Designing a minibinder against an OmpA-like domain

An arginine at the end of a helix marks the edge of the site studied here, on an OmpA-like domain-containing protein from an Acidobacteriota bacterium. All structures and binding outcomes below were computed, and none was measured.

The target sequence, possibly one domain of the protein: MENIKLTIATLCIILIWAGHSFAQNPPKFDEFGDVNCEDEMARLDNLAVQLQTDPGTVGHIIVYGGRFGRRGEARARASRIKTYLVKTRGVDASRILTIDGGYRENLAVEIWMWPRSVGVPKASPTVELKDVRFKKGKIKKRDYYHCGEMY

The 65-residue starting binder: MKRVVFPSRSARRLIRDAAGIILDALREHGRITEEVIEELMEEVRRRSSDEEDIRAVEAFLRRLA

Computed backbone of the complex, before any changes:
Amino acid sequence: MENIKLTIATLCIILIWAGHSFAQNPPKFDEFGDVNCEDEMARLDNLAVQLQTDPGTVGHIIVYGGRFGRRGEARARASRIKTYLVKTRGVDASRILTIDGGYRENLAVEIWMWPRSVGVPKASPTVELKDVRFKKGKIKKRDYYHCGEMY
Amino acid sequence: MKRVVFPSRSARRLIRDAAGIILDALREHGRITEEVIEELMEEVRRRSSDEEDIRAVEAFLRRLA
Repeated sequence: MENIKLTIATLCIILIWAGHSFAQNPPKFDEFGDVNCEDEMARLDNLAVQLQTDPGTVGHIIVYGGRFGRRGEARARASRIKTYLVKTRGVDASRILTIDGGYRENLAVEIWMWPRSVGVPKASPTVELKDVRFKKGKIKKRDYYHCGEMY
Repeated sequence: MKRVVFPSRSARRLIRDAAGIILDALREHGRITEEVIEELMEEVRRRSSDEEDIRAVEAFLRRLA
């Protein structure tokens, strides 16, 4: 009997918070292009700190290849980003999920920090694969390798 | 809370240089101490004279206190 009253009060508190959360999904955490390694690491460090303060959230990293980029550049950038967060900053690997974003005019990275319960953000490509003109040559490990290893 | 306000590039660089200390404190204590904040802000003020960046970094650290 007394536990029922406490449960009802707890549900009312939850419903009040749920009413405030009928707004849309959480906003984009960050977005950037082909920035230098120092700028990229600064943005990733901010993400690592925020993931630490908001347990139960996941960092979704959507990477878009450029229309005139190298084949595989988006996958390499996504791998570099996850490796930095996991190996250099100690973020749990299960809290960093990468998403193939398709293509945009330029290489781009979107970061969404969402509660696990919200699900997975959708990519928003602006260039279709048929319109991509890949540069010749393979991506170089040195140019796309883990940023933290360069210090 | 509807979105995270991201600090300026200069402020992000300052936070990056301290990120290891911040993460260690959060993992060990769940918050950063006033002593850590003041030590970090001393370094921030040594490295920058931009009052907007200094305020942004301090506001960020204070949310972790």

That arginine is the target's R89, and most of the site lies along a neighbouring helix running from E38 to T53. A script made the mutations, always in the binder and always on the current lead, the best design so far. The starting binder had no reliable predicted placement on the target.

The model said K2M+R12K left binding about where it was. Neither the loop methionine nor the exchange of positive side chains in helix 1 produced a credible complex, so the starting binder stayed the lead.

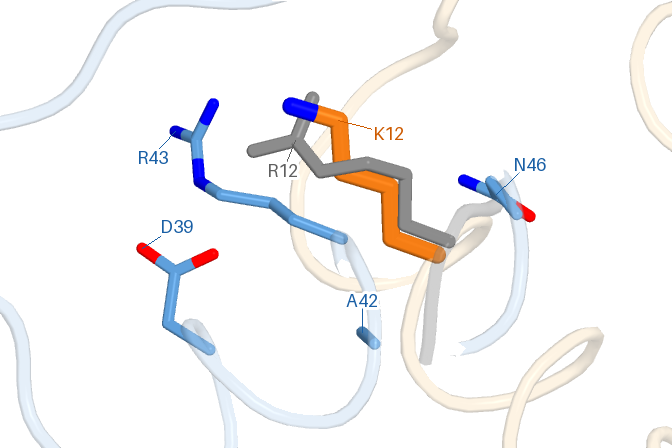
R12K near target D39, A42, R43 and N46, with the old side chain gray, the new one orange and target residues blue. Here and below, any dashes link polar atoms that lie close in one sampled model; the text counts only contacts that most of the models share.

As a variant of the current lead, K2P+V4L+I15Q was a stronger predicted binder, and it took over. A defined complex appeared, with Q15 on binder helix 1 hydrogen bonding to target N46. In the opening loop, L4 grazed the same asparagine and P2 made no lasting contact. Glutamine's amide can form bonds that isoleucine cannot, a plausible but unisolated reason for the gain.

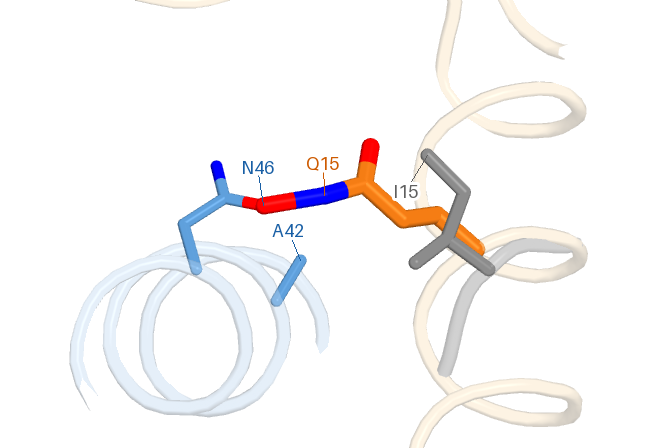
I15Q beside target A42 and N46, with the old binder laid onto the new pose.

The short version for P7A+R16Y+I22T+L26I: likely worse binding. On helix 1, Y16 kept the arginine's contacts with target M41 and R89 and added packing against T88 and Y151. Binder T22 and I26 still met target V49 and Q52 respectively, while A7 stayed clear. However, the binder shifted and its R27 lost a hydrogen bond to target Q52, which may have outweighed the added packing.

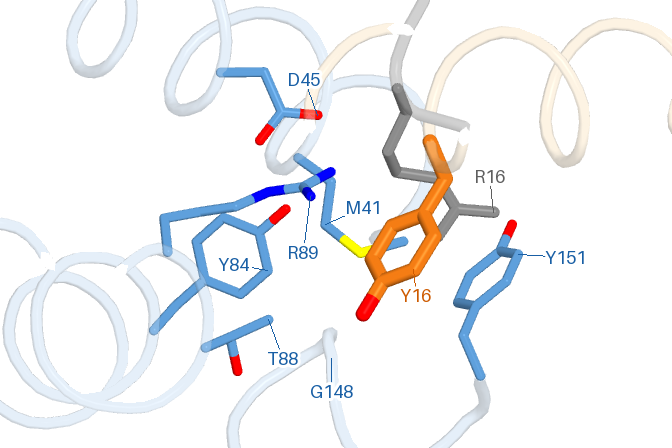
R16Y among target M41, T88, R89 and Y151.

The model said I22K+L23F+L26I+E52M greatly weakened the interface. No dependable placement remained. Binder I22 had rested on target V49, and L23 had nestled among A48, V49, Q52 and R89, so a charge and a rigid ring may have spoiled this largely nonpolar packing. I26 had already appeared in a defined complex, and binder position 52, on helix 3, had made no regular contact.

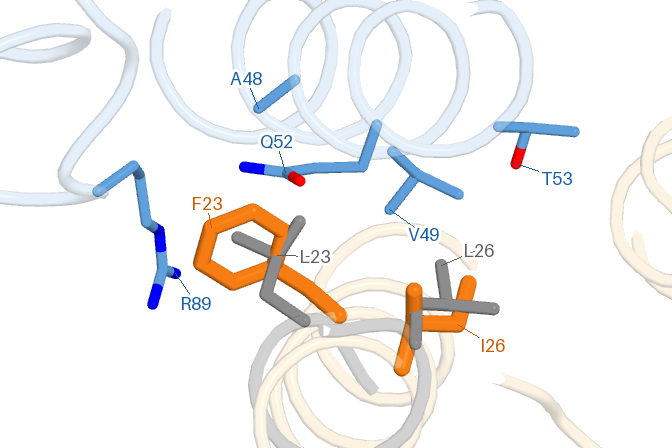
L23F and L26I near target A48, V49, Q52, T53 and R89.

Against the current lead, F6D+R13L+Q15S+A19K was a much weaker predicted binder. The model could no longer place it. Leucine could not preserve binder R13's salt bridge to target E38, serine was probably too short to replace Q15 at N46, and lysine may have crowded the spot where A19 met D45. The replaced F6 had only brushed target N46.

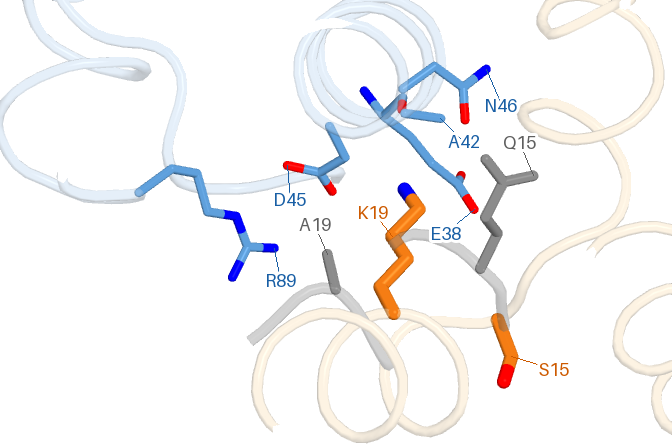
A19K and Q15S near target A42, D45, N46 and R89, with the variant laid onto the earlier pose.

The short version for R3F+L23Y: likely far worse binding. The complex again became uncertain. Binder R3 had lain against target D30, an acid better matched to arginine than to phenylalanine, and position 23 had once more received a ring. Either mutation could have been responsible.

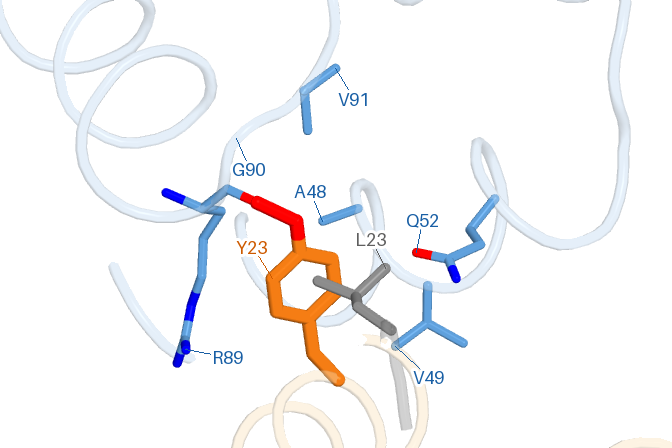
L23Y among target A48, V49, Q52 and R89.

The model said M1Q+A19S+F60Y strengthened the interface, making this the current lead. Binder S19 kept alanine's packing on target D45 and added a hydrogen bond, suggesting that a small hydroxyl suited the spot. As the binder shifted, Q1 came to graze target F29, Q50 and M113, while Y60 on helix 3 touched V49 more lightly than phenylalanine had. No mutation could be credited alone.

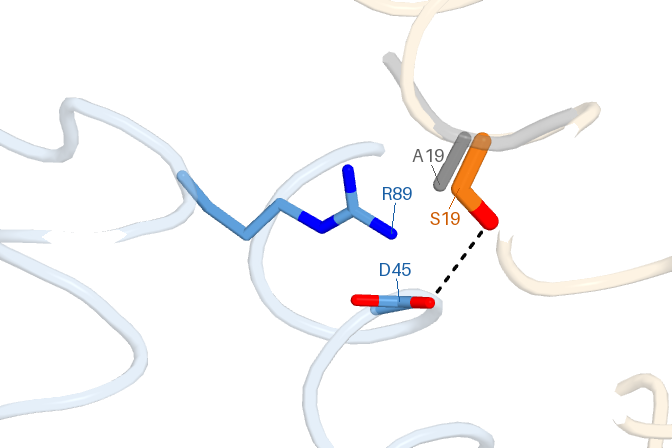
A19S beside target D45 and R89.

As a variant of the current lead, R3H+S19R+I22L was predicted to bind far more weakly. It had no trustworthy placement. Histidine was a poor substitute for binder R3, which had formed a salt bridge with target D30 and a hydrogen bond to the F29 backbone. Arginine at 19, like lysine earlier, may have been too long despite the opposite charge of target D45. L22 also reshaped the side chain that had faced V49.

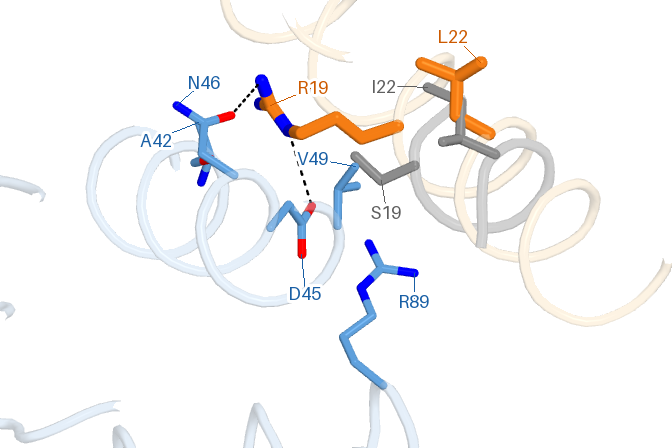
S19R and I22L near target D45, N46, V49 and R89.

The short version for R47K+V57I: likely better binding, and both were carried forward. These conservative mutations, in binder helices 2 and 3, had no consistent target contact before or after, so the contacts did not explain the gain.

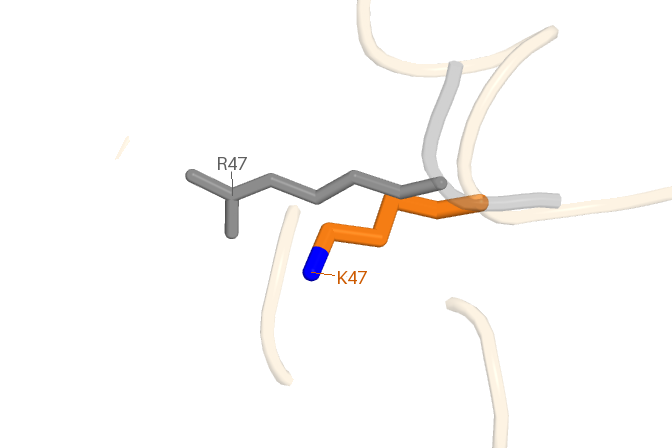
R47K, with no target residue close enough to draw.

The model said R9Y+Q15L+L23W severely weakened the interface. It found no convincing complex. Leucine could not reproduce binder Q15's hydrogen bonds to target N46 and the A42 backbone, and R9 had lightly touched N36 and E38. Every aromatic tried at binder position 23 had now accompanied a loss of placement, suggesting limited room, although none was tested alone.

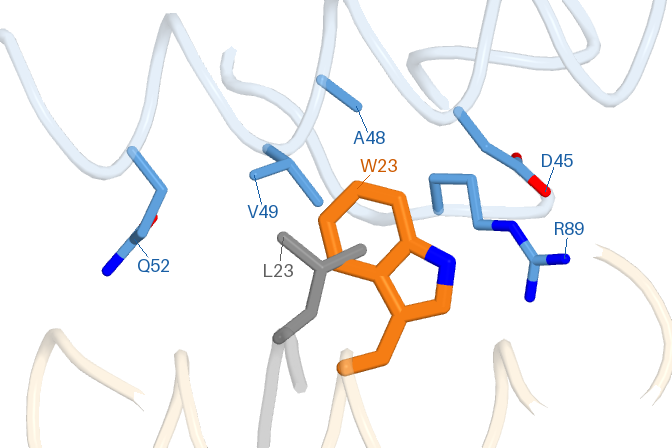
L23W among target A48, V49, Q52 and R89.

Compared with the current lead, P2A+S49D+E51P was a weaker predicted binder. A2 gained a glancing contact with target Q50, while binder positions 49 and 51 stayed off the interface. The contacts offered no explanation, though moving prolines can alter backbone preferences.

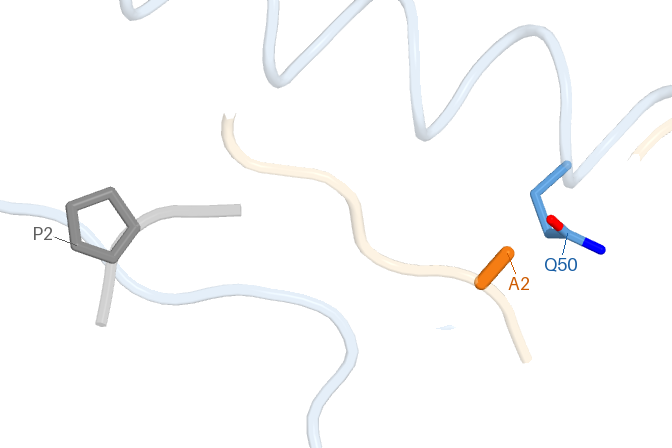
P2A beside target Q50, with the old binder laid onto the new pose.

The short version for L4R+R13K+R16K+L26V: likely much worse binding. The binder's position became unreliable. Its L4 had leaned on target R43, where another arginine would risk repulsion, and the shorter valine may have missed L26's contacts with Q52 and T53. The lysines preserved charge but changed the side chains near target E38 and M41.

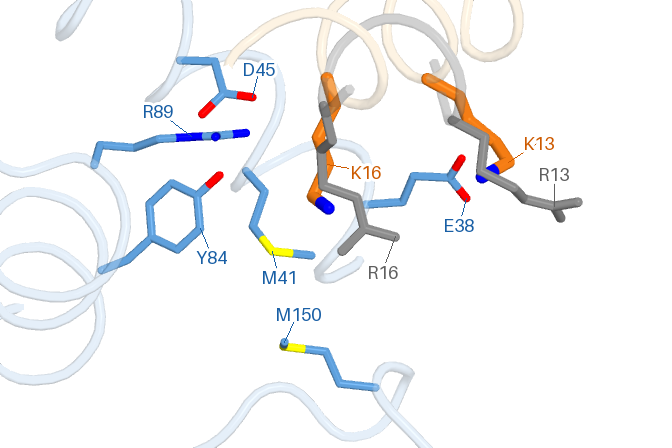
R16K and R13K near target E38, M41 and R89, with the variant laid onto the earlier pose.

The model said Q1N+Q15R+L26G sharply weakened the interface. The binder settled differently, with N1 hydrogen bonding to target D30 and R15 forming salt bridges to E38 and D45, though close to the positive R89. Position 15 lost its bond to target N46, G26 scarcely reached Q52, and binder R16 let go of M41 and R89. The new charge pairs apparently could not repay these losses.

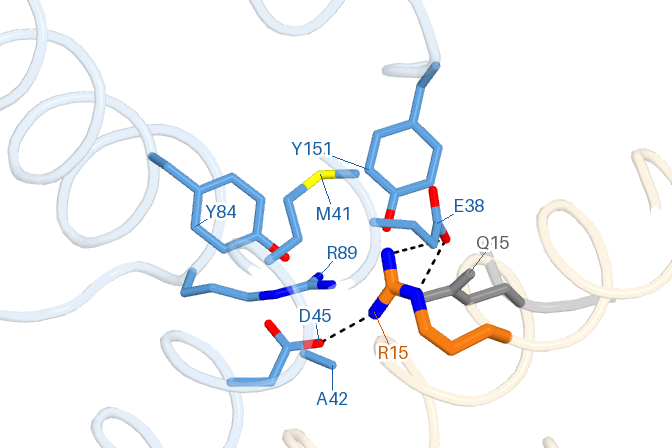
Q15R near target E38, D45 and R89, with the old binder laid onto the new pose.

As a variant of the current lead, A11G+I32L was a stronger predicted binder and replaced it. Neither position, in helix 1 and the following loop, regularly touched the target. Binder R12 gained a salt bridge to target E38, so the benefit may have been indirect.

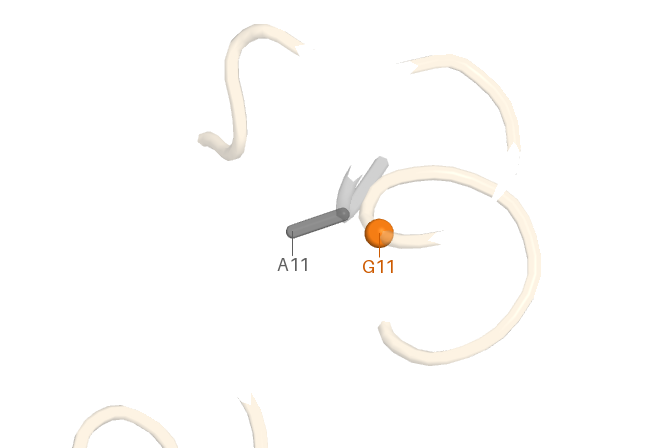
A11G, with no target residue close enough to draw.

The short version for Q1M+E28K+A56R: likely worse binding. Binder M1 extended glutamine's packing on target F29 to Q50 and M113, while the two helix positions remained out of contact. The contacts did not account for the decline, and added packing again failed to guarantee improvement.

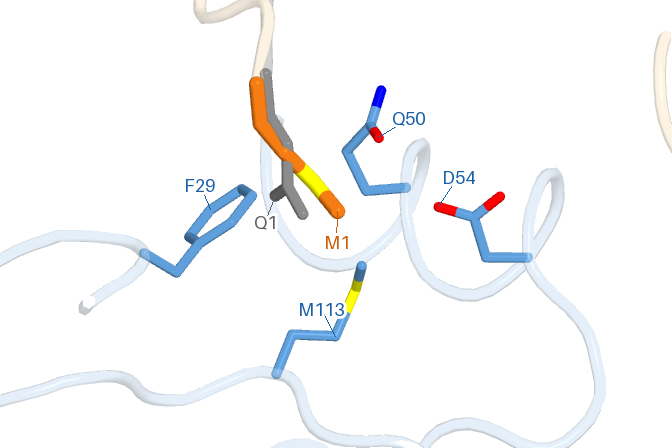
Q1M near target F29, Q50 and M113.

The model said F6M+S8T+V36I+E42A strengthened the interface, so all were kept. None of these loop and helix 2 positions held a persistent target contact. Binder R12 traded its salt bridge with target E38 for packing on D39, which left the gain without a clear cause.

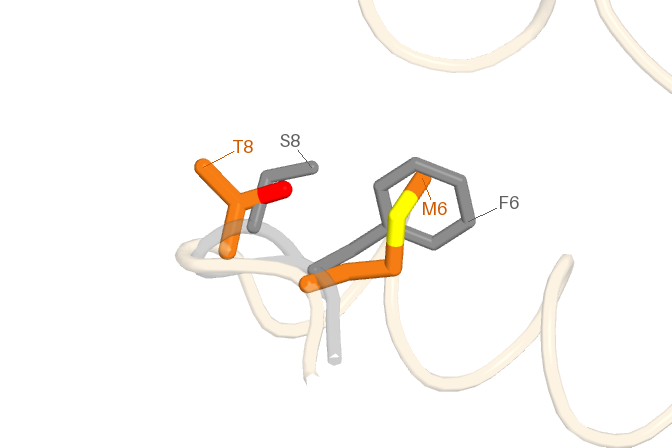
F6M and S8T, with no target residue close enough to draw.

Beside the current lead, D50N+R63A was predicted to be about equally effective. Both charges were removed from positions without sustained target contact, and the lead stayed unchanged.

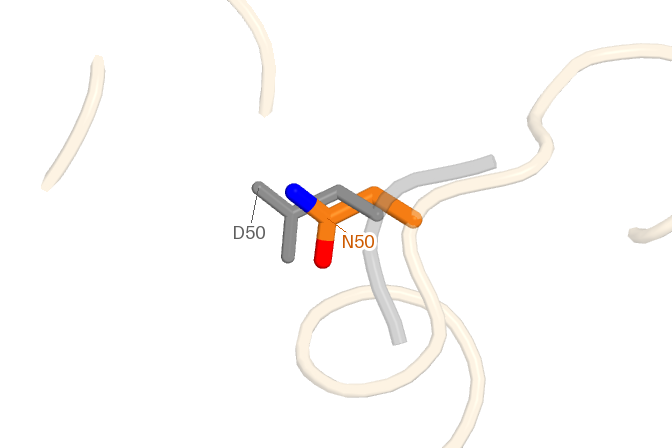
D50N, with no target residue close enough to draw.

The best design overall combined K2P+V4L+I15Q, M1Q+A19S+F60Y, R47K+V57I, A11G+I32L and F6M+S8T+V36I+E42A. It was predicted to bind far better than the start, with a confidently modelled interface.

Its sequence: QPRLVMPTRSGRRLQRDASGIILDALREHGRLTEEIIEELMAEVRRKSSDEEDIRAIEAYLRRLA

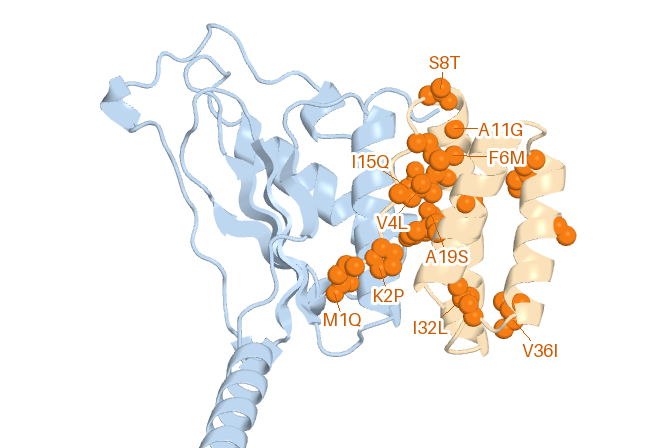
The whole final complex, with the target pale blue, the binder pale orange and side chains that differ from the start as orange spheres.

For this target, the predictions favored an interface carried by binder helix 1 and the opening loop. Arginines suited the acidic end, with binder R3 pairing with target D30, and R9, R12 and R13 gathering around E38. The middle favored glutamine at 15 to bond with target N46, a small residue at 19 against D45, and R16 lying on M41 while its backbone bonded to R89. The far end favored aliphatic side chains, with binder I22, L23, L26 and helix 3's L64 covering target A48, V49, Q52 and T53, and R27 hydrogen bonding to Q52 and the R89 backbone.

Because mutations always came in groups, the cautions are inferences. The predictions argued against aromatic rings at binder position 23, long positive side chains at 19, shrinking L26, and replacing R3 or Q15.